Fitting a nanobody to the helical face of a gene transfer agent protein

A helical surface that mixes oily side chains with charged ones sets a binder two tasks: covering the hydrocarbon closely, and leaving the neighbouring charges with water or a polar partner. That was the problem posed by this site on a gene transfer agent family protein from Candidatus Colimorpha enterica. All structures and binding outcomes here were computational estimates, and none was measured.

The target sequence was: MTAADTKGLEIPDCVIPLCINGKEFRLYATSGLSDTLVALAEEAVRLSVLTKDGNRSSVTVKFLERAIDGILGDGAVDGIFGEREPDICGLCDIVTYIAAEFADYGKMRLDRMARIGGDAE

The starting nanobody was: QVQLQESGGGLVQAGGSLRLSCAASGSISSSNSVGWYRQAPGKQREFVAISVDDETAYAGSVKGRFTISRDNAKNTVYLQMNSLEPEDTAVYYCNVFTRFGNYWGQGTQVTVSA

Predicted structure:
Amino acid sequence: MTAADTKGLEIPDCVIPLCINGKEFRLYATSGLSDTLVALAEEAVRLSVLTKDGNRSSVTVKFLERAIDGILGDGAVDGIFGEREPDICGLCDIVTYIAAEFADYGKMRLDRMARIGGDAE
Amino acid sequence: QVQLQESGGGLVQAGGSLRLSCAASGSISSSNSVGWYRQAPGKQREFVAISVDDETAYAGSVKGRFTISRDNAKNTVYLQMNSLEPEDTAVYYCNVFTRFGNYWGQGTQVTVSA
């Protein structure tokens, strides 16, 4: 039981690189991101009960655009879609991609923490 | 973190009007989603109105009678309710969605008597 065998913890960067339609983004893996993604999905479901008129479609698209811009940075959706108008399917694909990349990052951190007690293997 | 406080509820006769207010403790902007939901006794909470980027949408049952608005300088969201019906009786909840979370007020009771 000596202090001579102390091993250090290697902490990886908190930033997840993303690439969406050829555009690069830096996703900050904050502790609140998981809760934000869950809340986003729940609100999208609540909005799905609106009527089928264009008003429902427009506000649902705007909600998703602003939520994604909040996660990726102002102007992110415009950069991803360019001249093409954002649509619900594309916006949902972006959310799904972010959630998957965030989940993979969390798994990687747990694997790294499990190795801190040993030599780099 | 955003704290929300609703006010303006009460008892009103059918056909009357009320204006609900929701004061937010933090800054809100036009890009934040703000909304109103309601829950009648024994029912699930249901959508009433939403505003984001100056776009608005309403539940079919309130369209044309209710108007959501906001004053971002005062960090306040409003719901103007006209031509009230007994079926509008519920607890009304304010909601704000931000990149940091989805926030709810504690609710204000609206009772519409025949």
């Amino acid at each position: 039981m000596t202090a001579a065998d102390t091993k250090g913890l290697e902490i990886p960067d908190c930033v997840i690189p993303l690439c969406i339609n050829g555009k690069e983004f830096r996703l900050y893996a904050t502790s609140g991101l998981s809760d934000t993604l869950v809340a986003l999905a729940e609100e999208a479901v609540r909005l799905s009960v609106l009527t089928k008129d264009g008003n429902r479609s427009s506000v649902t698209v705007k909600f998703l655009e602003r939520a994604i811009d909040g996660i990726l940075g102002d102007g992110a959706v415009d950069g991803i879609f360019g001249e093409r108008e954002p649509d619900i399917c594309g916006l949902c694909d972006i959310v799904t991609y972010i959630a998957a990349e965030f989940a993979d990052y969390g798994k990687m951190r747990l694997d790294r923490m499990a190795r801190i007690g040993g030599d780099a293997e | 973190q955003v704290q929300l406080q609703e006010s303006g509820g009460g008892l009103v006769q059918a056909g009357g009007s009320l204006r609900l207010s929701c004061a937010a403790s933090g800054s809100i902007s036009s890009s934040n989603s703000v909304g109103w939901y309601r829950q009648a006794p024994g029912k699930q909470r249901e959508f009433v109105a939403i505003s984001v980027d100056d776009e608005t949408a309403y539940a079919g049952s309130v369209k044309g009678r209710f108007t959501i608005s906001r004053d971002n300088a005062k960090n306040t969201v409003y719901l103007q309710m006209n031509s009230l019906e007994p079926e509008d009786t519920a607890v009304y909840y304010c909601n704000v969605f931000t990149r940091f979370g989805n926030y709810w007020g504690q609710g204000t009771q609206v009772t519409v008597s025949a």

Positions were numbered sequentially along each chain, without an antibody numbering scheme. Each candidate was made from the best design so far, called the parent.

1. Swapping E to S at position 55 in CDR2 and N to H at position 95 in CDR3 was expected to reduce affinity. Binder E55 had hydrogen-bonded to target S58 and rested against target K62, whereas the shorter serine held no lasting contact. Position 95 only grazed the target before and after, so lost reach at 55 seemed the likelier cause.

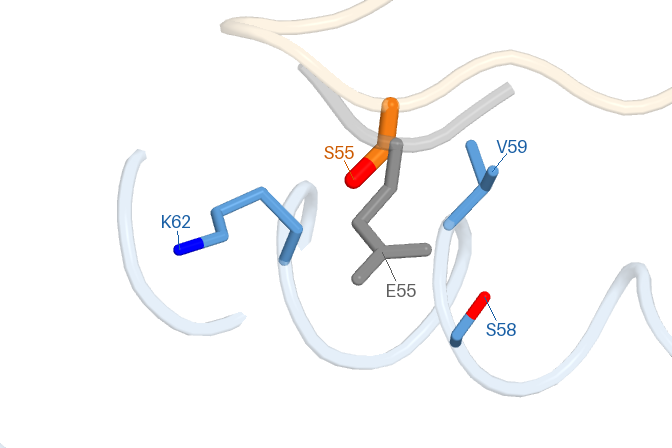
The E to S swap at position 55 near target S58, V59 and K62, with the old side chain gray, the new one orange and target residues blue. Each close-up shows one of several predicted models, with close polar atoms joined by dashes; the text counts only contacts that most of the models share.

2. Two CDR2 swaps, D to Q at position 53 and Y to F at position 58, were expected to reduce affinity sharply. Binder D53 had formed a salt bridge with target R66, while binder Y58 had only brushed target L50 and N55. The candidate could not be placed reliably on the target. Losing the charge opposite R66 was a plausible reason, though the swaps were not separated.

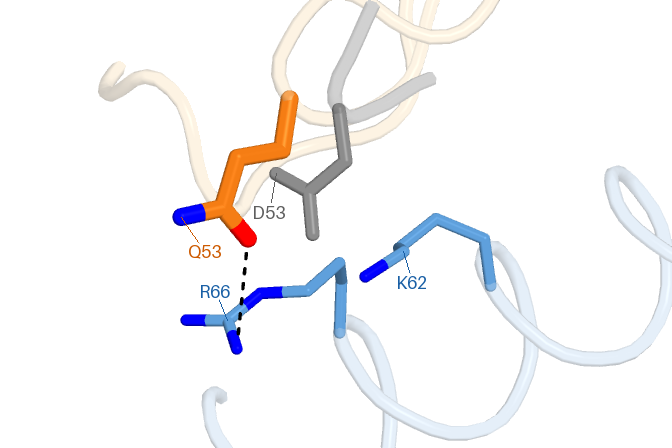
The D to Q swap at position 53, with target K62 and R66.

3. With A to K at position 57 in CDR2 and F to P at position 97 in CDR3, predicted affinity fell steeply. Binder A57 had touched target V59, and binder F97 had covered target A39, L40 and F63. No dependable binding arrangement emerged. Lysine may have put charge against a nonpolar spot, and proline may have distorted the loop.

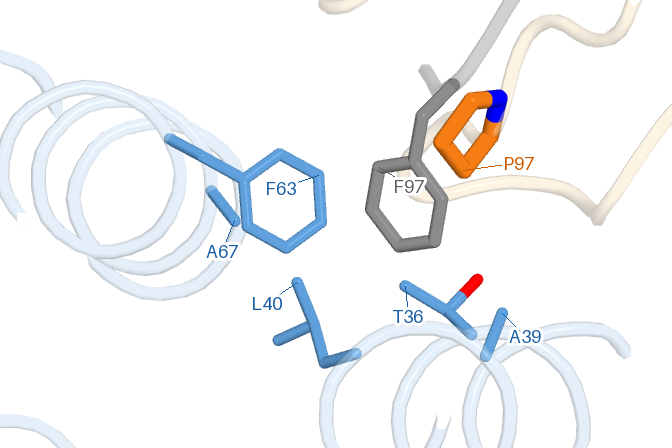
The F to P swap at position 97, with target T36, A39, L40, F63 and A67.

4. A single swap, F to I at position 97, was expected to enhance affinity. Isoleucine kept the contacts with target A39, L40 and F63 and added T36. Elsewhere, binder F47 reached target R46, and binder I50 reached target E43 and F63. The smaller branched side chain apparently let the surfaces settle closer, and this candidate became the parent.

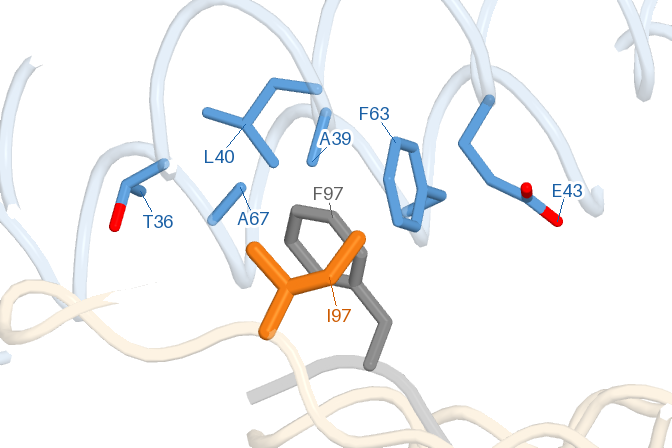
The F to I swap at position 97, with target T36, A39, L40, E43 and F63.

5. Changing R to P at position 99 in CDR3 was expected to enhance affinity. Proline stayed against target G70 and I71, although arginine's backbone hydrogen bond to target T30 disappeared, as did binder I97's contact with target T36. The contacts did not explain the gain; proline may have stiffened the loop in a useful shape. The swap was carried forward.

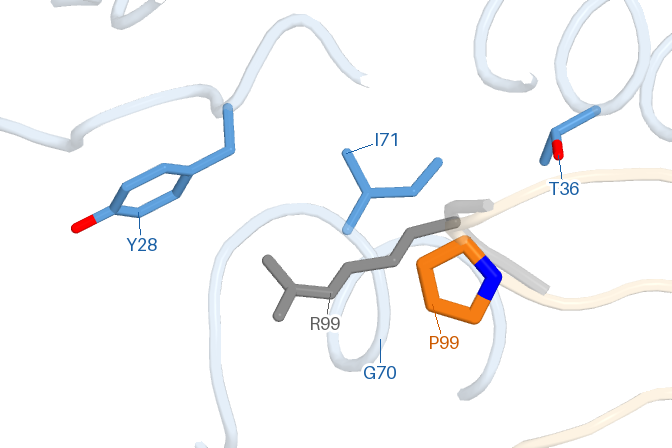
The R to P swap at position 99, with target Y28, T36, G70 and I71.

6. Pairing I to N at position 50 with D to Q at position 54, both in CDR2, was expected to reduce affinity greatly. Binder I50 had lain against target E43, L47 and F63, while binder D54 had scarcely met target K62. The candidate's placement was uncertain. A polar amide probably suited that largely oily patch poorly, though the lost charge at 54 could also have mattered.

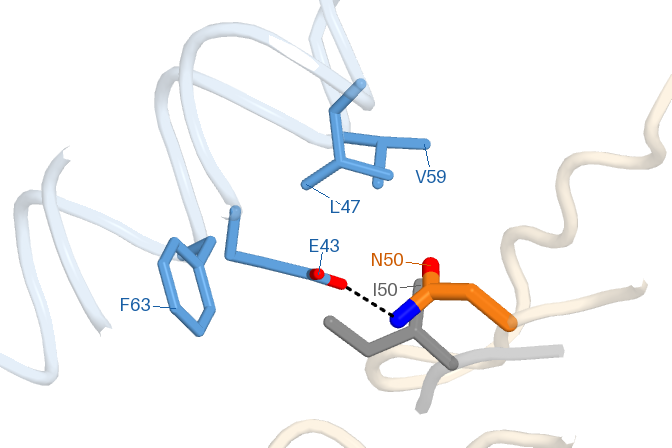
The I to N swap at position 50, with target E43, L47, V59 and F63.

7. The next candidate carried S to F at position 33 in CDR1 and F to A at position 100 in CDR3, and its expected affinity was much lower. Binder F33 touched target F63, as serine had, while alanine gave up position 100's contact with target T30. Binder I50 also lost target E43, and binder P99 lost target I71. Crowding at 33, the missing ring at 100, or both could have been responsible.

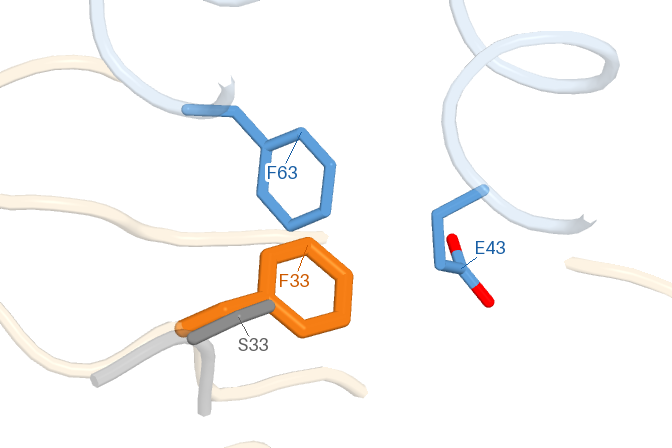
The S to F swap at position 33, with target E43 and F63.

8. Swapping I back to F at position 97, along with F to N at position 100, was expected to reduce affinity substantially. The contacts that binder F47 and I50 had gained in candidate 4 vanished, supporting the idea that a ring at 97 held the surfaces apart. Binder N100 also lost target T30 and merely skimmed T36, so both swaps may have contributed.

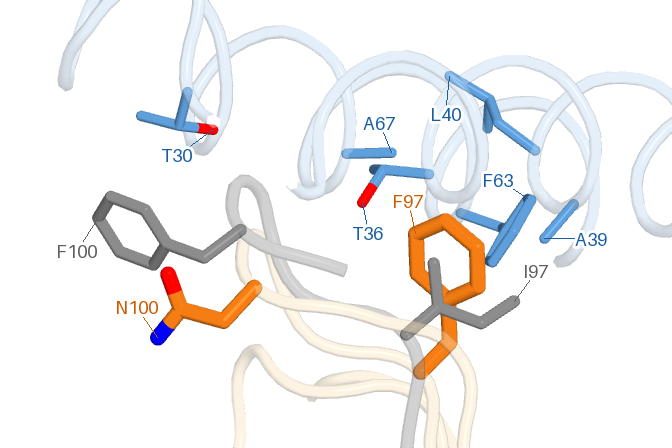
The swaps I to F at position 97 and F to N at position 100, with target T30, T36, A39, L40 and F63.

9. For V to D at position 52 in CDR2 and T to I at position 98 in CDR3, the prediction was a large loss of affinity. Binder V52 had nestled among target K62, F63 and R66, and binder T98 had made a backbone hydrogen bond to target T36. No trustworthy complex was obtained. Despite the positive charges nearby, burying aspartate against F63 was probably costly, and isoleucine might have disturbed CDR3.

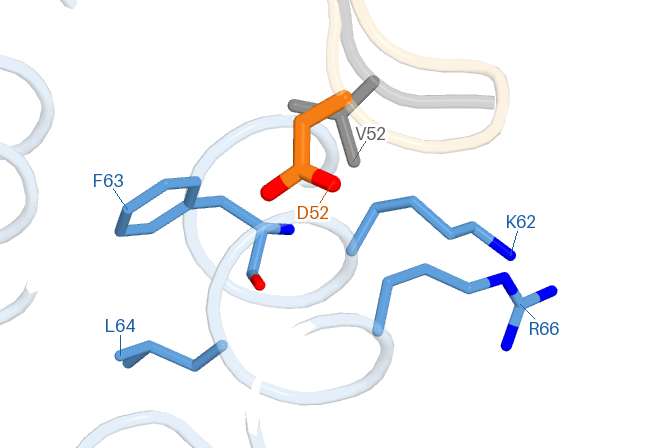
The V to D swap at position 52, laid onto the parent's pose, with target K62, F63, L64 and R66.

10. Together, I to V at position 97 and G to Q at position 101 in CDR3 were expected to reduce affinity markedly. Valine touched target E43 instead of A39, L40 and F63, and glutamine lost glycine's backbone hydrogen bond to target T36. The nanobody shifted, breaking the hydrogen bond from its framework Y37 to target E43. Valine may have been too short, or the loop may have needed glycine's flexibility.

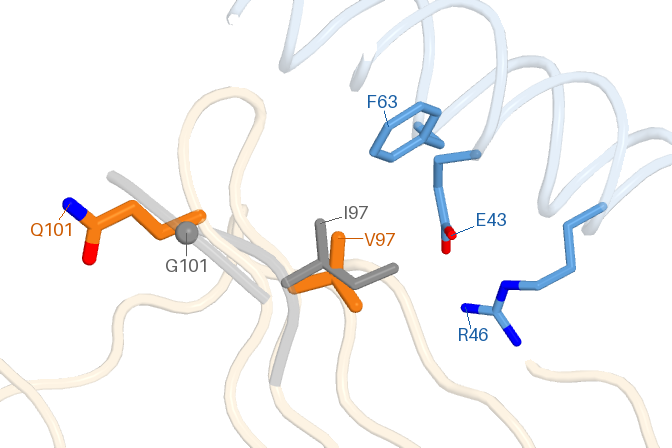
The swaps I to V at position 97 and G to Q at position 101, with the parent laid onto the new pose near target E43, R46 and F63.

11. On its own, S to T at position 33 was expected to reduce affinity severely. Threonine still touched target F63, but binder I50 no longer did. One added methyl group apparently sufficed to upset the neighbouring packing, suggesting that position 33 had very little room.

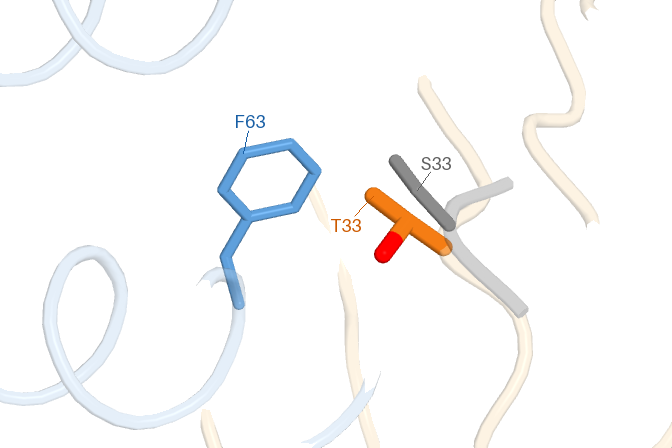
The S to T swap at position 33, with target F63.

12. Combining V to S at position 52 with P to S at position 99 brought a steep drop in predicted affinity. Valine had contacted target K62, F63 and R66, and proline had covered target G70 and I71. With two small polar replacements, the candidate found no convincing placement, plausibly for lack of nonpolar surface.

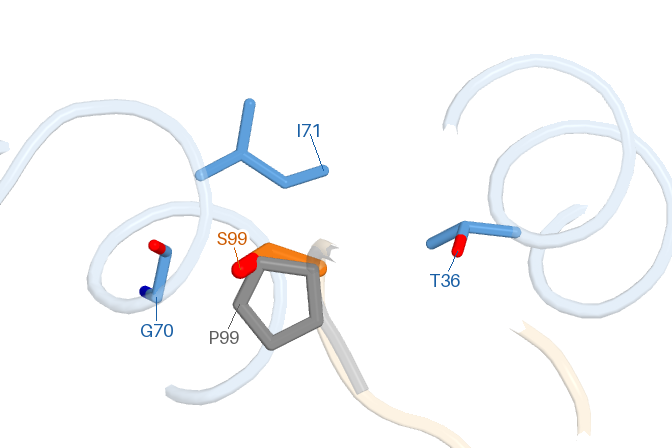
The P to S swap at position 99, laid onto the parent's pose, with target T36, G70 and I71.

13. In CDR1, N to F at position 32 and S to G at position 33 were expected to enhance affinity. Binder N32 had made no stable contact, but phenylalanine reached target T36, F63, R66, A67 and I71, while glycine gave up serine's contact with F63. Binder S29 and S31 gained backbone hydrogen bonds to target R66, and binder D54 gained a salt bridge to target K62, although some packing on R66 and K62 was lost. The ring probably filled an unused hydrophobic patch, perhaps with glycine making room. Both swaps entered the parent.

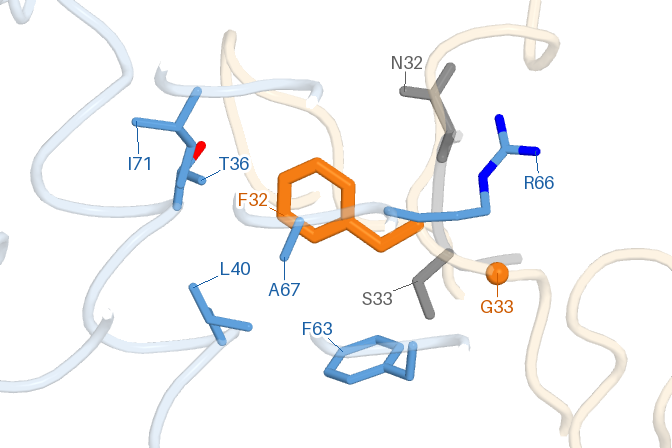
The swaps N to F at position 32 and S to G at position 33, with target T36, L40, F63, R66, A67 and I71.

14. Swapping S to N at position 31 and F to I at position 32 was expected to enhance affinity. Position 31 kept its backbone hydrogen bond to target R66. Isoleucine retained target F63, R66 and A67 and traded T36 and I71 for L40. Binder P99 picked up target I71, while binder I50 lost target L47 and binder I97 lost target T36. A branched side chain may have fitted the patch better, though neither swap was tested alone. Both were kept.

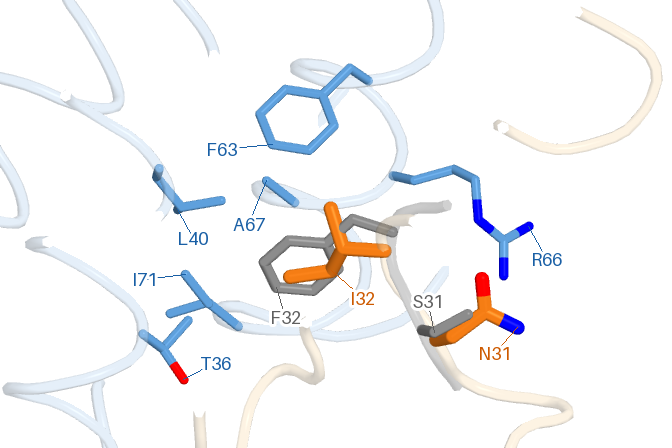
The swaps S to N at position 31 and F to I at position 32, with target L40, F63, R66, A67 and I71.

15. With I to V at position 32 and Y to D at position 58, affinity was expected to fall. Valine kept target F63, R66 and A67 but no longer reached L40. Aspartate lost tyrosine's backbone hydrogen bond to target N55, binder A57 also left N55, and binder E55 moved its salt bridge from target R56 to K62. Either shorter reach or a looser hold on the target loop could have explained the decline.

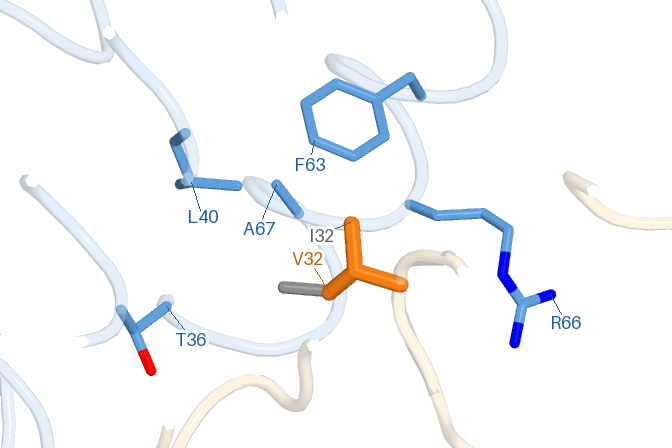
The I to V swap at position 32, with target T36, L40, F63, R66 and A67.

16. The swaps S to E at position 29 in CDR1 and A to Y at position 57 were expected to reduce affinity. Position 29 only grazed target R66 in either form. Tyrosine kept target V59, added L50 and T51, and hydrogen-bonded to the L50 backbone. However, binder positions 57 and 58 lost target N55, and binder E55 lost its salt bridge to target R56. The ring's new contacts seemingly did not repay those losses, and the parent stayed.

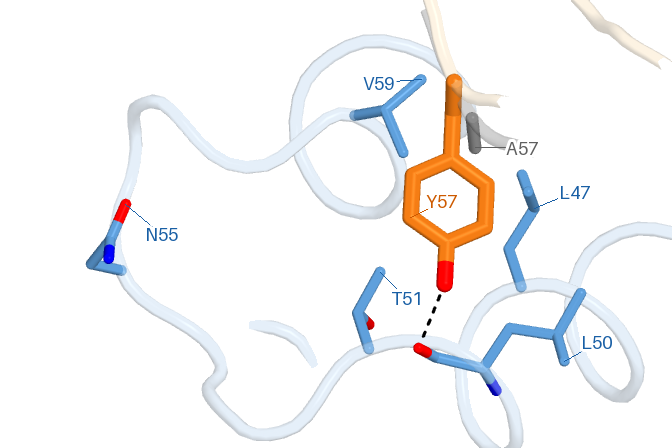
The A to Y swap at position 57, with target L47, L50, T51, N55 and V59.

The best design was candidate 14, which had a confidently modelled interface and was expected to bind far better than the start. It carried S to N at position 31, N to I at position 32, S to G at position 33, F to I at position 97 and R to P at position 99.

Its sequence was: QVQLQESGGGLVQAGGSLRLSCAASGSISSNIGVGWYRQAPGKQREFVAISVDDETAYAGSVKGRFTISRDNAKNTVYLQMNSLEPEDTAVYYCNVITPFGNYWGQGTQVTVSA

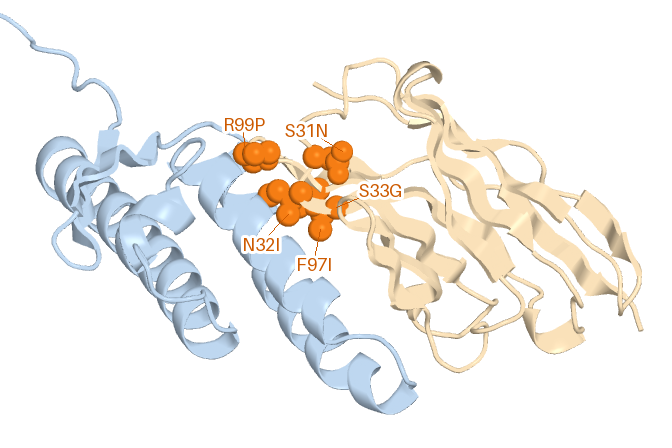
The whole final complex, with the target pale blue, the binder pale orange and side chains that differ from the start as orange spheres.

The predictions favored compact hydrophobic side chains around target F63: isoleucine at binder positions 32, 50 and 97, and valine at 52. Beside these sat glycine at binder position 33, while proline at 99 covered target G70 and I71. Polar partners ringed this core, with binder D53, D54 and E55 pairing with target R66, K62 and R56 respectively. In the framework, Y37 hydrogen-bonded to target E43 and R46, and F47 lay against target R46 and L50. Backbone hydrogen bonds tied binder position 31 to target R66, 58 to target N55, and 98 and 101 to target T36.

The clearest things to avoid were added bulk at binder position 33 and phenylalanine at 97. Less certainly, because the swaps came in pairs, the predictions disfavored polar residues at 50 or 52, shortening 32 or 97 to valine, removing the CDR2 acids, enlarging 57, and replacing F100 or G101. Overall, they favored nonpolar side chains sized to fit the centre, with the charged and backbone contacts at the rim left intact.